The target is the response regulatory domain of the DNA-binding transcriptional regulator NtrC from Bradyrhizobium sp.

Target sequence: SILVADDDTAIRTVLNQALSRAGYEVRLTGNAATLWRWVSQGEGDLVITDVVMPDENAFDLLPRIKKMRPNLPVIVMSAQNTFMTAIRPSERGAYEYLPKPFDLKELITIVGRAL

Starting nanobody, numbered sequentially along the chain: EVQLLESGGGLVQAGDSLRLSCAASGRTSGILAMGWFRQAPGKEREFVAAIILALGSTYYADSVKGRFTISRDNAKNTVYLQMNSLKPEDTAIYYCAADVLISDFDVPSEGDYDYWGQGTQVTVSS

The predicted pose of the binder on its target:
């Protein structure tokens, strides 16, 4: 089960299609609150989240996820030209940083490695 | 309903550059990808390039990699195909296409795209 958080409906649709075609079960949300609820309830084997969401930044959320579930891999997606994402994912406990635009085949490869 | 309008075709010399545009209108909110196909006389329509609008991810046929660049302007619902180092074998009718589902990008086919433009002629003379 893969948990996906991104406030852009078109991006959620693209990711749902790509991950489902690769054989993964996907749950999608547009906000950090729902993602946190799923994670805190023990759901999901992998998280894919955008940095910027309407209610909370992924960099604020990631430490809480890693504290509660240290073995849950988190892939963070970011806009290509964002200086605010200069902090390395490994320094914050993220499995991988994936700047947009990214190749969907690259995403599927990373997902397979993380699971 | 989605309408696609291509522009920018013409007659150029080998080695020249040309930029094609495709403007989408109508119910465009469901379009996830846009791309270009081409058809030379007597040949099947073949994939040229595609872009996932929300992500900006791009895909190219091997025959055009390094020479052609697809880009988008989401505010204008428009995609562009910058064609550099044109060769006589690039001569074809170029069709814009739009997809409401994300298809296999390794071997895109015309059957994967839901909407098509009328085509614009590109002729490259030697």
């Amino acid at each position: 089960s893969i948990l996906v958080a991104d406030d852009d409906t078109a991006i959620r649709t693209v990711l749902n299609q790509a991950l489902s075609r690769a054989g993964y079960e996907v749950r999608l949300t547009g906000n950090a609150a729902t993602l946190w609820r799923w994670v805190s309830q023990g759901e999901g084997d992998l998280v894919i989240t955008d940095v910027v969401m309407p209610d909370e930044n992924a960099f604020d959320l990631l430490p809480r996820i890693k504290k509660m579930r240290p073995n849950l891999p988190v892939i963070v997606m970011s806009a290509q030209n964002t200086f605010m994402t200069a902090i390395r994912p490994s320094e914050r406990g993220a499995y991988e940083y994936l700047p947009k635009p990214f190749d969907l085949k690259e995403l599927i490869t990373i997902v397979g490695r993380a699971l | 309903e989605v309408q696609l309008l291509e522009s920018g075709g013409g007659l150029v010399q080998a080695g020249d550059s040309l930029r094609l545009s495709c403007a989408a209108s109508g119910r465009t909110s469901g379009i996830l990808a846009m791309g270009w196909f081409r058809q030379a006389p007597g040949k099947e329509r073949e994939f040229v390039a595609a872009i996932i609008l929300a992500l900006g991810s791009t895909y190219y046929a091997d025959s055009v990699k390094g020479r052609f660049t697809i880009s988008r302007d989401n505010a204008k619902n428009t995609v562009y195909l910058q064609m550099n180092s044109l060769k006589p074998e690039d001569t074809a009718i170029y069709y814009c296409a739009a997809d409401v589902l994300i298809s296999d990008f390794d071997v895109p086919s015309e059957g994967d795209y839901d909407y098509w433009g009328q085509g614009t002629q590109v002729t490259v003379s030697s």

Every structure here is a computed model, and every binding outcome is a prediction, not a measurement.

Does the binder suffer with isoleucine in place of Leu32, glutamate in place of Ile52, phenylalanine in place of Leu55 and tyrosine in place of Ser57? In the starting design, our baseline, Leu32 rests on target Thr13 and Val14, and Ile52 on target Val14 and Leu104. Leu55 meets target Ile11, Lys100 and Phe102, and Ser57 hydrogen-bonds to that phenylalanine's backbone.

Yes, predicted binding is far worse, with no reliable pose. Burying glutamate's charge against nonpolar side chains is one plausible cause.

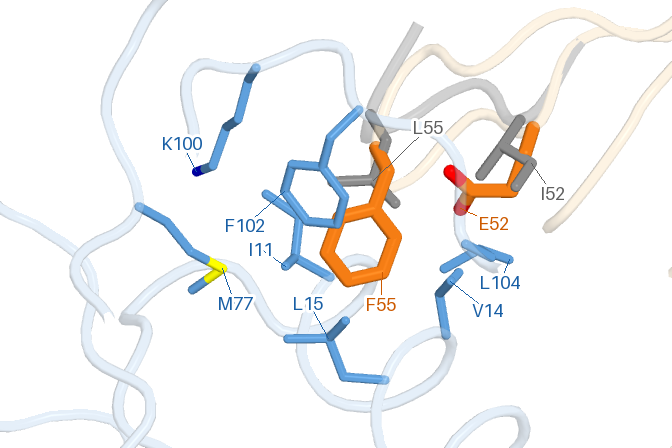
Phe55 and Glu52, laid onto the baseline pose near target Ile11, Val14 and Leu104, with old side chains gray, new ones orange and target residues blue. Here and below, any dashes link polar atoms that lie close in one sampled model; the text follows the consensus of the predictions, so the two can differ.

What should we expect from tryptophan in place of Leu32, phenylalanine in place of Ser103, and glutamine in place of both Ser57 and Asp104? Beyond the Leu32 and Ser57 contacts, this involves target Arg21, which Ser103 holds through a backbone hydrogen bond and Asp104 only grazes.

Binding is likely to be much weaker, and the model cannot place the binder confidently. The two large rings may crowd the interface.

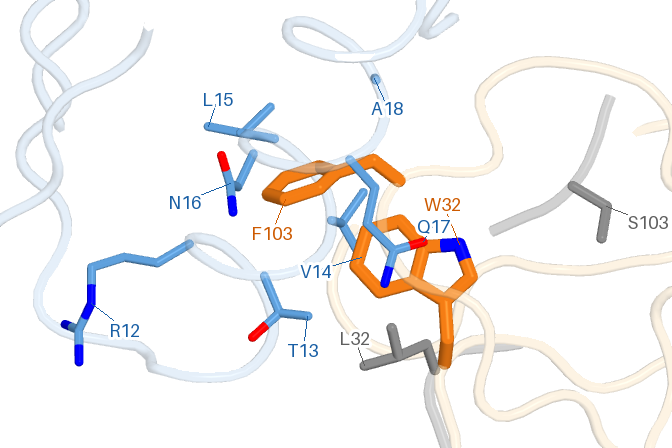
Trp32 and Phe103, laid onto the baseline pose near target Thr13, Val14 and Gln17.

Is valine in place of Leu32, with tyrosine in place of Phe105, a help or a hindrance? Leu32 covers target Thr13 and Val14, while Phe105 leans on target Leu104.

A predicted hindrance. No dependable pose emerges, so contacts cannot say which replacement is responsible.

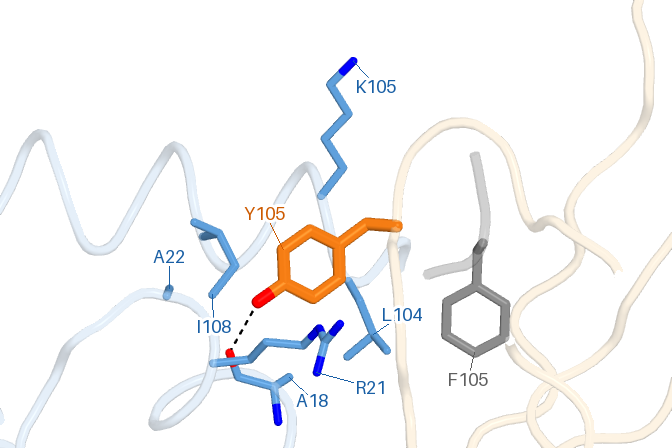
Tyrosine in place of Phe105, beside target Leu104, Lys105 and Ile108.

What is the effect of methionine in place of Asp99, arginine in place of Val100, proline in place of Leu101 and alanine in place of Ile102? In this stretch of the CDR3 loop, Asp99 has no steady target contact, Val100 brushes target Gln17 and Leu101 rests on it. Ile102 lies against target Val14 and Gln17, with a backbone hydrogen bond to the latter.

Binding is expected to diminish, and the pose is uncertain. Alanine offers less packing surface than isoleucine, and proline may bend the loop away from target Gln17.

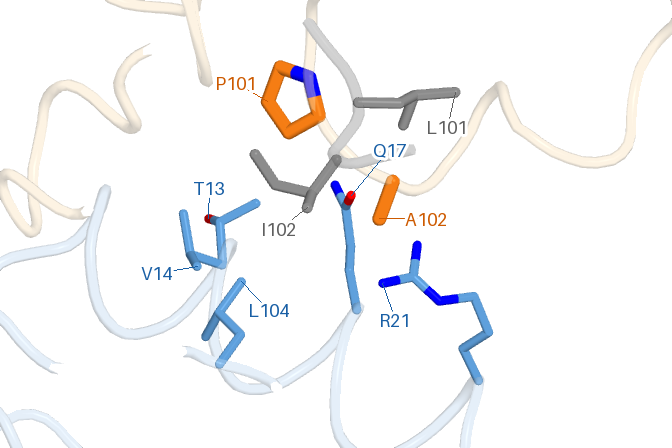
Ala102 and Pro101, laid onto the baseline pose near target Val14, Gln17 and Arg21.

Is binding impaired by arginine in place of Leu55, asparagine in place of Gly56, isoleucine in place of Leu101 and arginine in place of Ser103? Leu55 nestles among target Ile11, Lys100 and Phe102, and Gly56 skims target Pro101. Leu101 and Ser103 contact target Gln17 and Arg21, respectively.

Yes, the prediction is worse, without a convincing pose. Arg55 may be a poor match for a largely nonpolar site that also carries the positive charge of target Lys100.

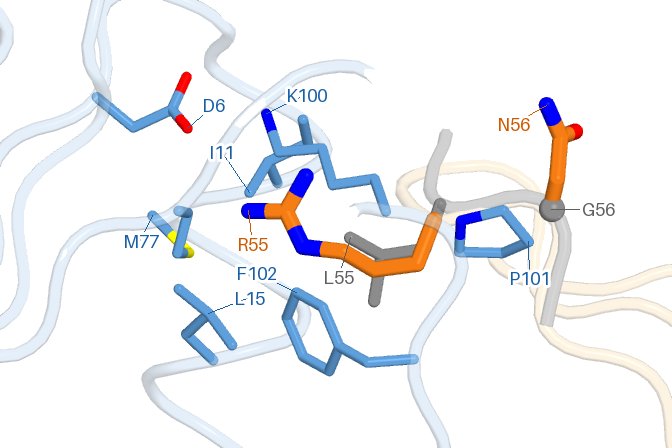
Arg55 and Asn56, laid onto the baseline pose near target Ile11, Lys100 and Pro101.

How does the baseline compare with a variant carrying isoleucine in place of Leu101 and tyrosine in place of Asp106? Leu101 rests on target Gln17, and Asp106 lies against target Lys105, forming a salt bridge.

The two are likely comparable, so the baseline stays. Ile101 only grazes target Gln17, and Tyr106 finds no steady partner. The salt bridge seems dispensable, as ion pairs exposed to water often are.

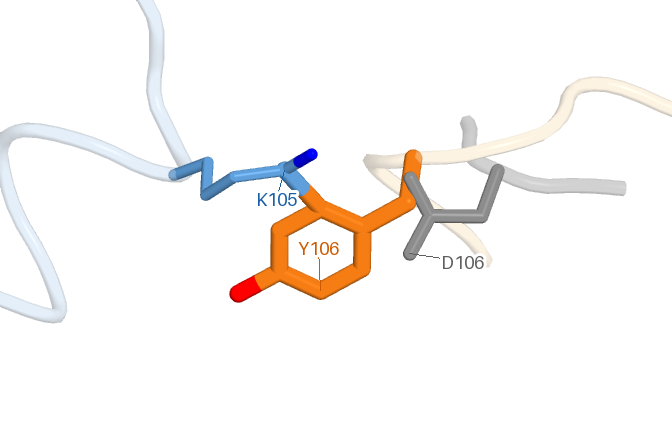
Tyrosine in place of Asp106, with target Lys105.

What is the verdict on valine in place of Leu32 together with tyrosine in place of Asp106? The leucine touches target Thr13 and Val14, and the aspartate pairs with target Lys105.

A hindrance, by prediction, with no settled pose. Since Tyr106 is tolerated in the previous step, suspicion falls on Val32, at least in these surroundings.

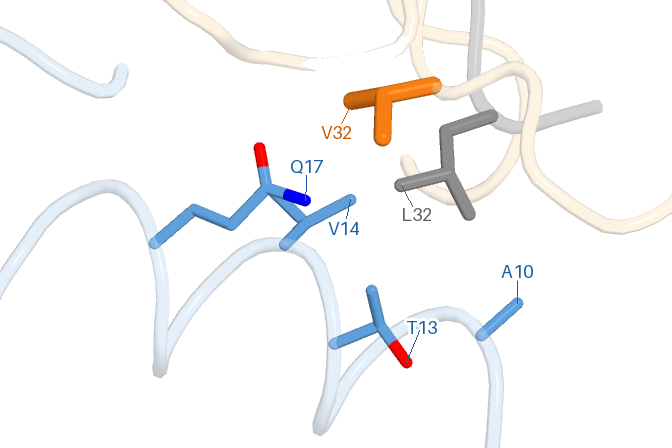
Valine in place of Leu32, near target Thr13 and Val14.

What happens with phenylalanine in place of Leu32 and tryptophan in place of Asp106? The same contacts are involved: target Thr13 and Val14 for the first, target Lys105 for the second.

Binding is expected to fall sharply, and the model finds no trustworthy arrangement. A rigid ring at binder position 32 may not fit against the target helix, though the tryptophan could also contribute.

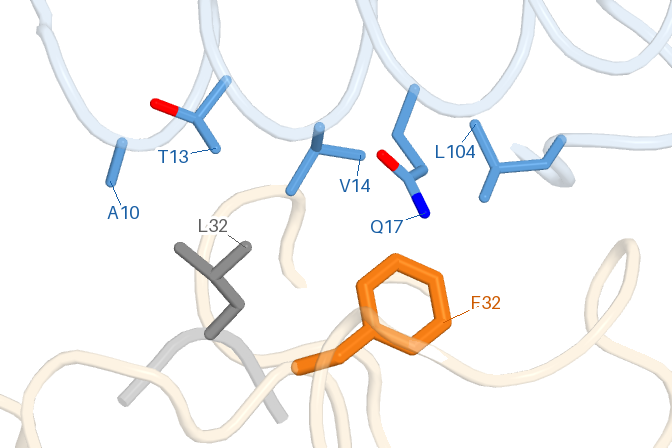
Phenylalanine in place of Leu32, near target Ala10, Thr13 and Val14.

Do proline in place of Leu101 and alanine in place of Ile102 impair binding on their own? Both original residues lean on target Gln17, and Ile102 adds a backbone hydrogen bond to it and contact with target Val14.

Yes, modelled binding is worse and the pose unresolved. This pair does harm without the earlier replacements at binder positions 99 and 100, probably through lost packing or an altered loop shape.

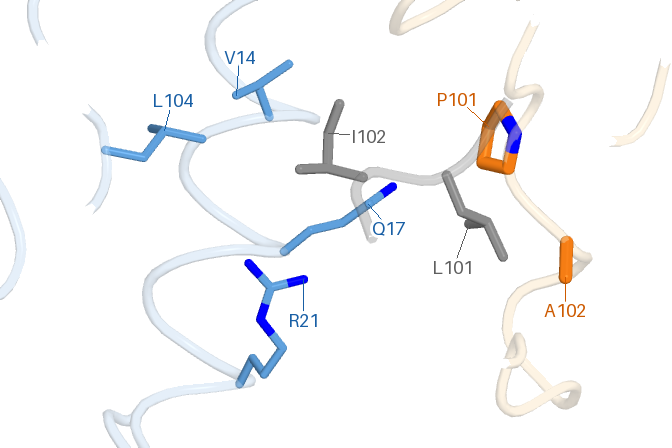
Ala102 and Pro101, laid onto the baseline pose near target Val14, Gln17 and Leu104.

How does the binder fare with serine in place of Leu32, threonine in place of Ser57, leucine in place of Ile102 and arginine in place of Asp106? Leu32 and Ile102 share target Val14, Ser57 bonds to the backbone of target Phe102, and Asp106 pairs with target Lys105.

It is likely far worse than the baseline, with no clear pose. Serine gives up nonpolar surface and arginine brings like charge toward target Lys105; either could matter.

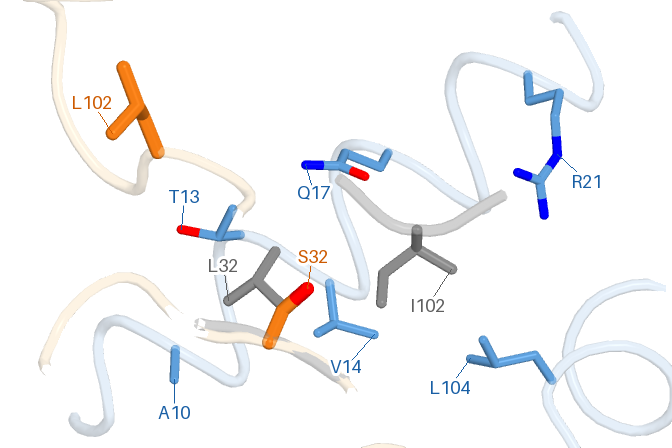
Leu102 and Ser32, laid onto the baseline pose near target Thr13, Val14 and Gln17.

Does glutamine in place of Leu32, with isoleucine in place of Asp104, help, hinder or do neither? Leu32 sits on target Thr13 and Val14, whereas Asp104 hardly reaches target Arg21.

It is predicted to hinder greatly, leaving the binder's placement in doubt. With so little contact at stake for Asp104, a polar amide facing target Val14 is the likelier culprit.

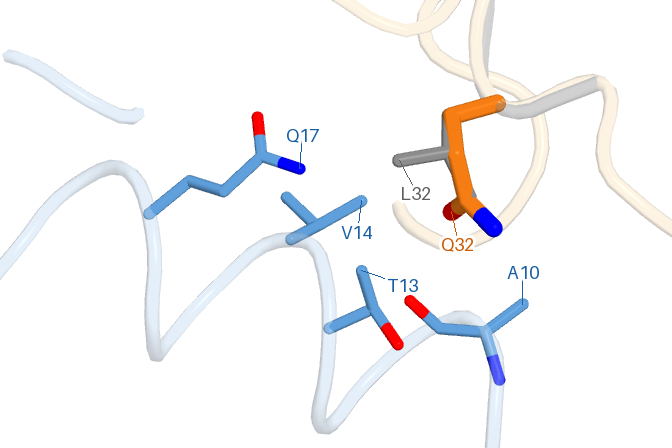
Gln32, laid onto the baseline pose near target Thr13 and Val14.

What comes of asparagine in place of Leu32, phenylalanine in place of Leu55, lysine in place of Leu101 and alanine in place of Ser103? Leu32, Leu101 and Ser103 line the target helix from Thr13 to Arg21, and Leu55 meets target Ile11, Lys100 and Phe102.

A large loss of binding is expected, and no pose is credible. Another polar residue at binder position 32 fits the previous step's explanation, but the four effects cannot be separated.

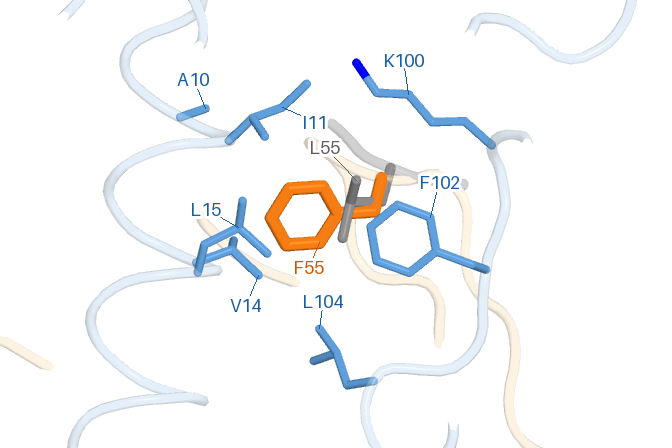
Phe55, laid onto the baseline pose near target Ile11, Lys100 and Phe102.

Does tyrosine in place of Phe105, with asparagine in place of Val107, impair binding? Phe105 leans on target Leu104, and Val107 has no lasting target contact.

No, predicted binding improves, and both replacements enter the baseline. Tyr105 keeps target Leu104 and also lies against target Lys105, hydrogen-bonding to its backbone. Keeping the ring while adding a hydroxyl may explain the gain. Asn107 makes no steady contact but could act through the loop, particularly as Tyr105 fared worse earlier when paired with Val32.

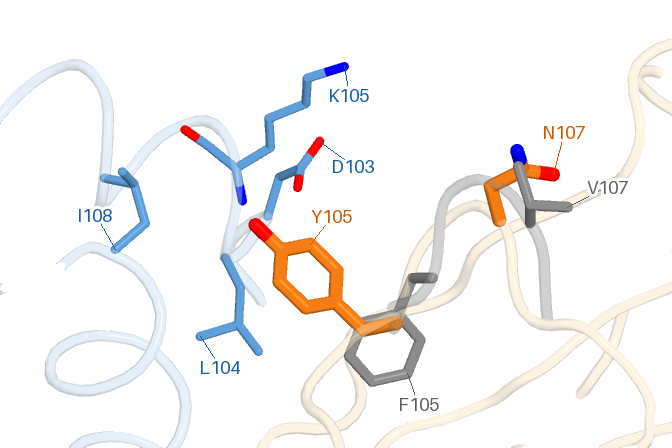
Tyrosine in place of Phe105 and asparagine in place of Val107, with target Leu104 and Lys105.

Against this baseline, what should we expect from phenylalanine in place of Ile52, valine in place of Leu101, alanine in place of Ser103 and glutamine in place of Asp106? Ile52 bridges target Val14 and Leu104, and Asp106 pairs with target Lys105. Leu101 and Ser103 now only skim target Gln17 and Arg21.

Binding is likely much impaired. The modelled binder shifts to a different pose, with Phe52 against target Phe59, Met84 and Ile87, Val101 grazing target Val52, and the other two lacking steady partners. The ring may be too bulky for the original site.

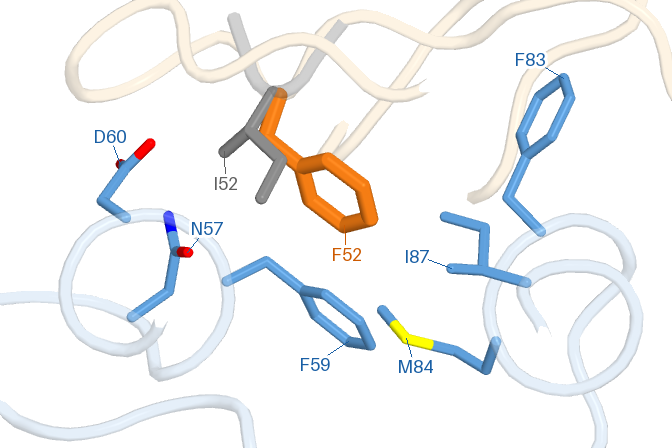
Phenylalanine in place of Ile52, with the baseline binder laid onto the variant's pose near target Phe59, Met84 and Ile87.

Is valine in place of Leu32, with proline in place of Ser103, a help or a hindrance? Leu32 covers target Thr13 and Val14, and Ser103 lightly touches target Arg21.

A predicted help, and both join the baseline. Val32 keeps only target Val14, and Pro103 still just brushes target Arg21. The gains appear elsewhere: Val100 makes a backbone hydrogen bond to target Gln17, and Ile102 now presses against target Arg21 and Leu104. Proline may stiffen CDR3 in a useful shape. Val32 appears in two earlier losses, so its effect seems to depend on context, or to be outweighed here.

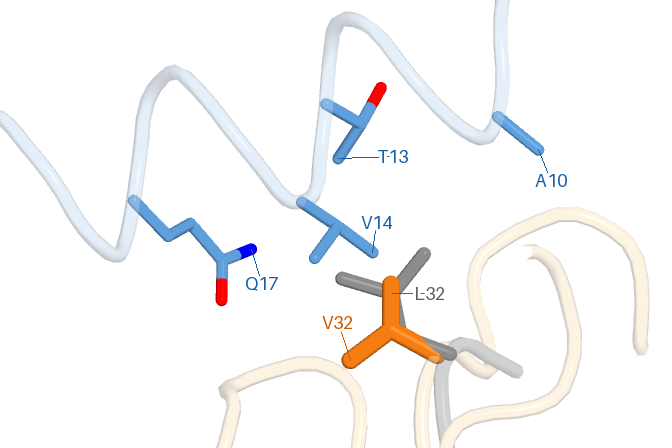
Valine in place of Leu32, near target Thr13, Val14 and Gln17.

What is the effect of isoleucine in place of Leu101, tyrosine in place of Asp106, and asparagine in place of both Asp104 and Asp114? Leu101 and Asp104 graze target Gln17 and Arg21, respectively. Asp106 forms the salt bridge to target Lys105, and Asp114 has no steady target contact.

Binding is expected to strengthen, and all four are carried forward. Tyr106 now rests against target Lys105, whose long hydrocarbon stem can suit a ring, although Ile102 loses target Leu104. Ile101 and Tyr106 were neutral together earlier, so the gain may reflect the altered baseline or the removal of two more negative charges.

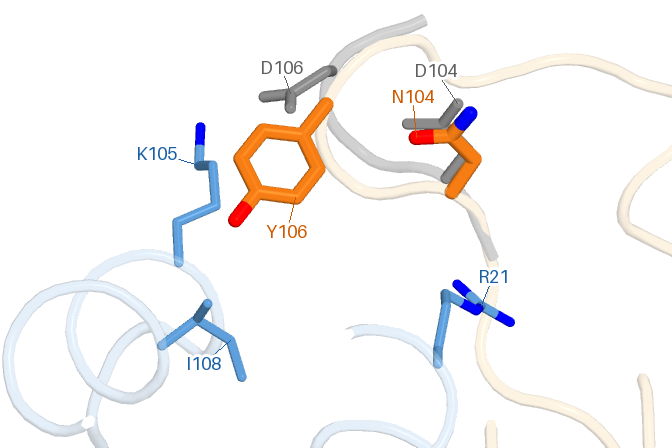
Tyrosine in place of Asp106 and asparagine in place of Asp104, with target Arg21, Lys105 and Ile108.

Does binding suffer with leucine in place of both Ala54 and Tyr59, threonine in place of Ser57 and lysine in place of Tyr106? Ala54 fits against target Ala10 and Ile11, and Tyr106 against target Lys105. Ser57 bonds to the backbone of target Phe102, while Tyr59 lies on target Asp103, hydrogen-bonding to it and to the backbone of target Leu104.

Yes, predicted binding suffers badly, and no pose is dependable. Leucine cannot make tyrosine's side-chain hydrogen bonds, and it may overfill the space that alanine occupies.

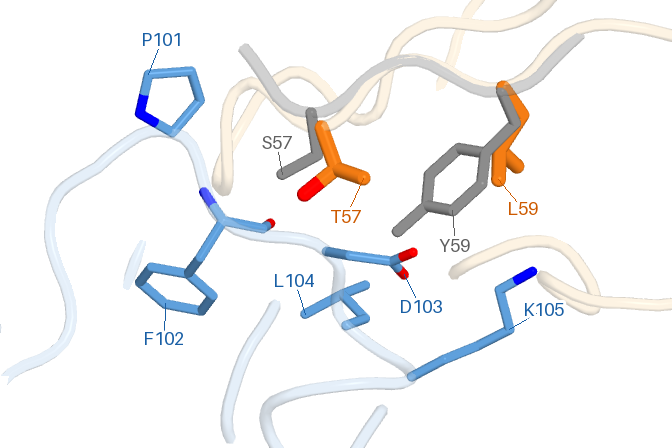
Leu59 and Thr57, laid onto the baseline pose near target Phe102, Asp103 and Leu104.

How does the binder fare with valine in place of Leu55, phenylalanine in place of Ile102, glutamine in place of Tyr105 and asparagine in place of Tyr106? Leu55 touches target Ile11, Lys100, Phe102 and Leu104, and Ile102 spans target Val14, Gln17, Ala18 and Arg21. Both tyrosines meet target Lys105, with Tyr105 also on target Leu104.

It is likely far worse than the baseline, with no reliable pose. Valine may fall short, phenylalanine may crowd the helix, and the amides probably cannot match the tyrosines' broad packing surfaces.

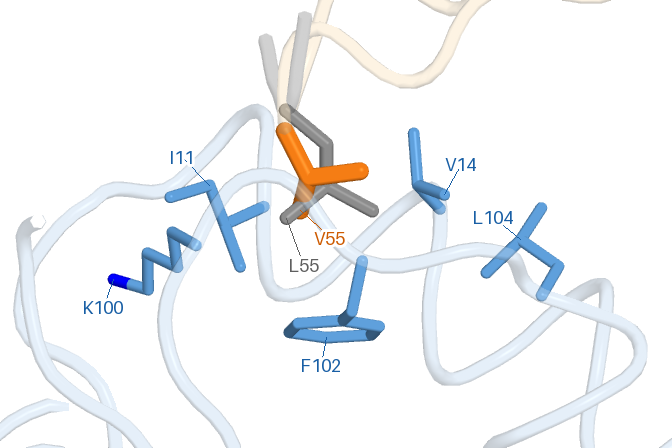
Val55, laid onto the baseline pose near target Ile11, Phe102 and Leu104.

The best design overall carries Val32, Ile101, Pro103, Asn104, Tyr105, Tyr106, Asn107 and Asn114. It is predicted to bind far better than the start, with a confidently modelled interface.

Its sequence: EVQLLESGGGLVQAGDSLRLSCAASGRTSGIVAMGWFRQAPGKEREFVAAIILALGSTYYADSVKGRFTISRDNAKNTVYLQMNSLKPEDTAIYYCAADVIIPNYYNPSEGDYNYWGQGTQVTVSS

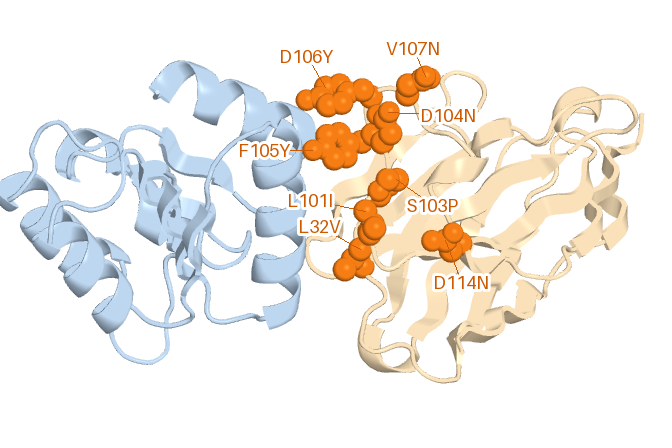
The whole final complex, with the target pale blue, the binder pale orange and side chains that differ from the start as orange spheres.

The predictions favor a binder that covers target Ile11, Val14, Phe102 and Leu104 with medium-sized aliphatic side chains, here Val32, Ile52, Leu55 and Ile102, alongside a small Ala54. They favor keeping Ser57 and Tyr59 as hydrogen-bonding partners for the target's Phe102 to Leu104 stretch. In CDR3, they favor backbone hydrogen bonds from Val100, Ile102 and Pro103 to the helix bearing target Gln17 and Arg21, with tyrosines at binder positions 105 and 106 covering target Leu104 and Lys105. A salt bridge to that lysine appears optional.

They disfavor designs with aromatic or polar residues at binder position 32, charges or rings at 52 and 55, or replacements for Ser57 or Ile102. Even subtle swaps at these positions appear in designs with large predicted losses, so shape probably matters as much as greasiness. Because every step changes several residues, these preferences are inferences from combinations, and a replacement that disappoints in one setting can belong to a better design in another.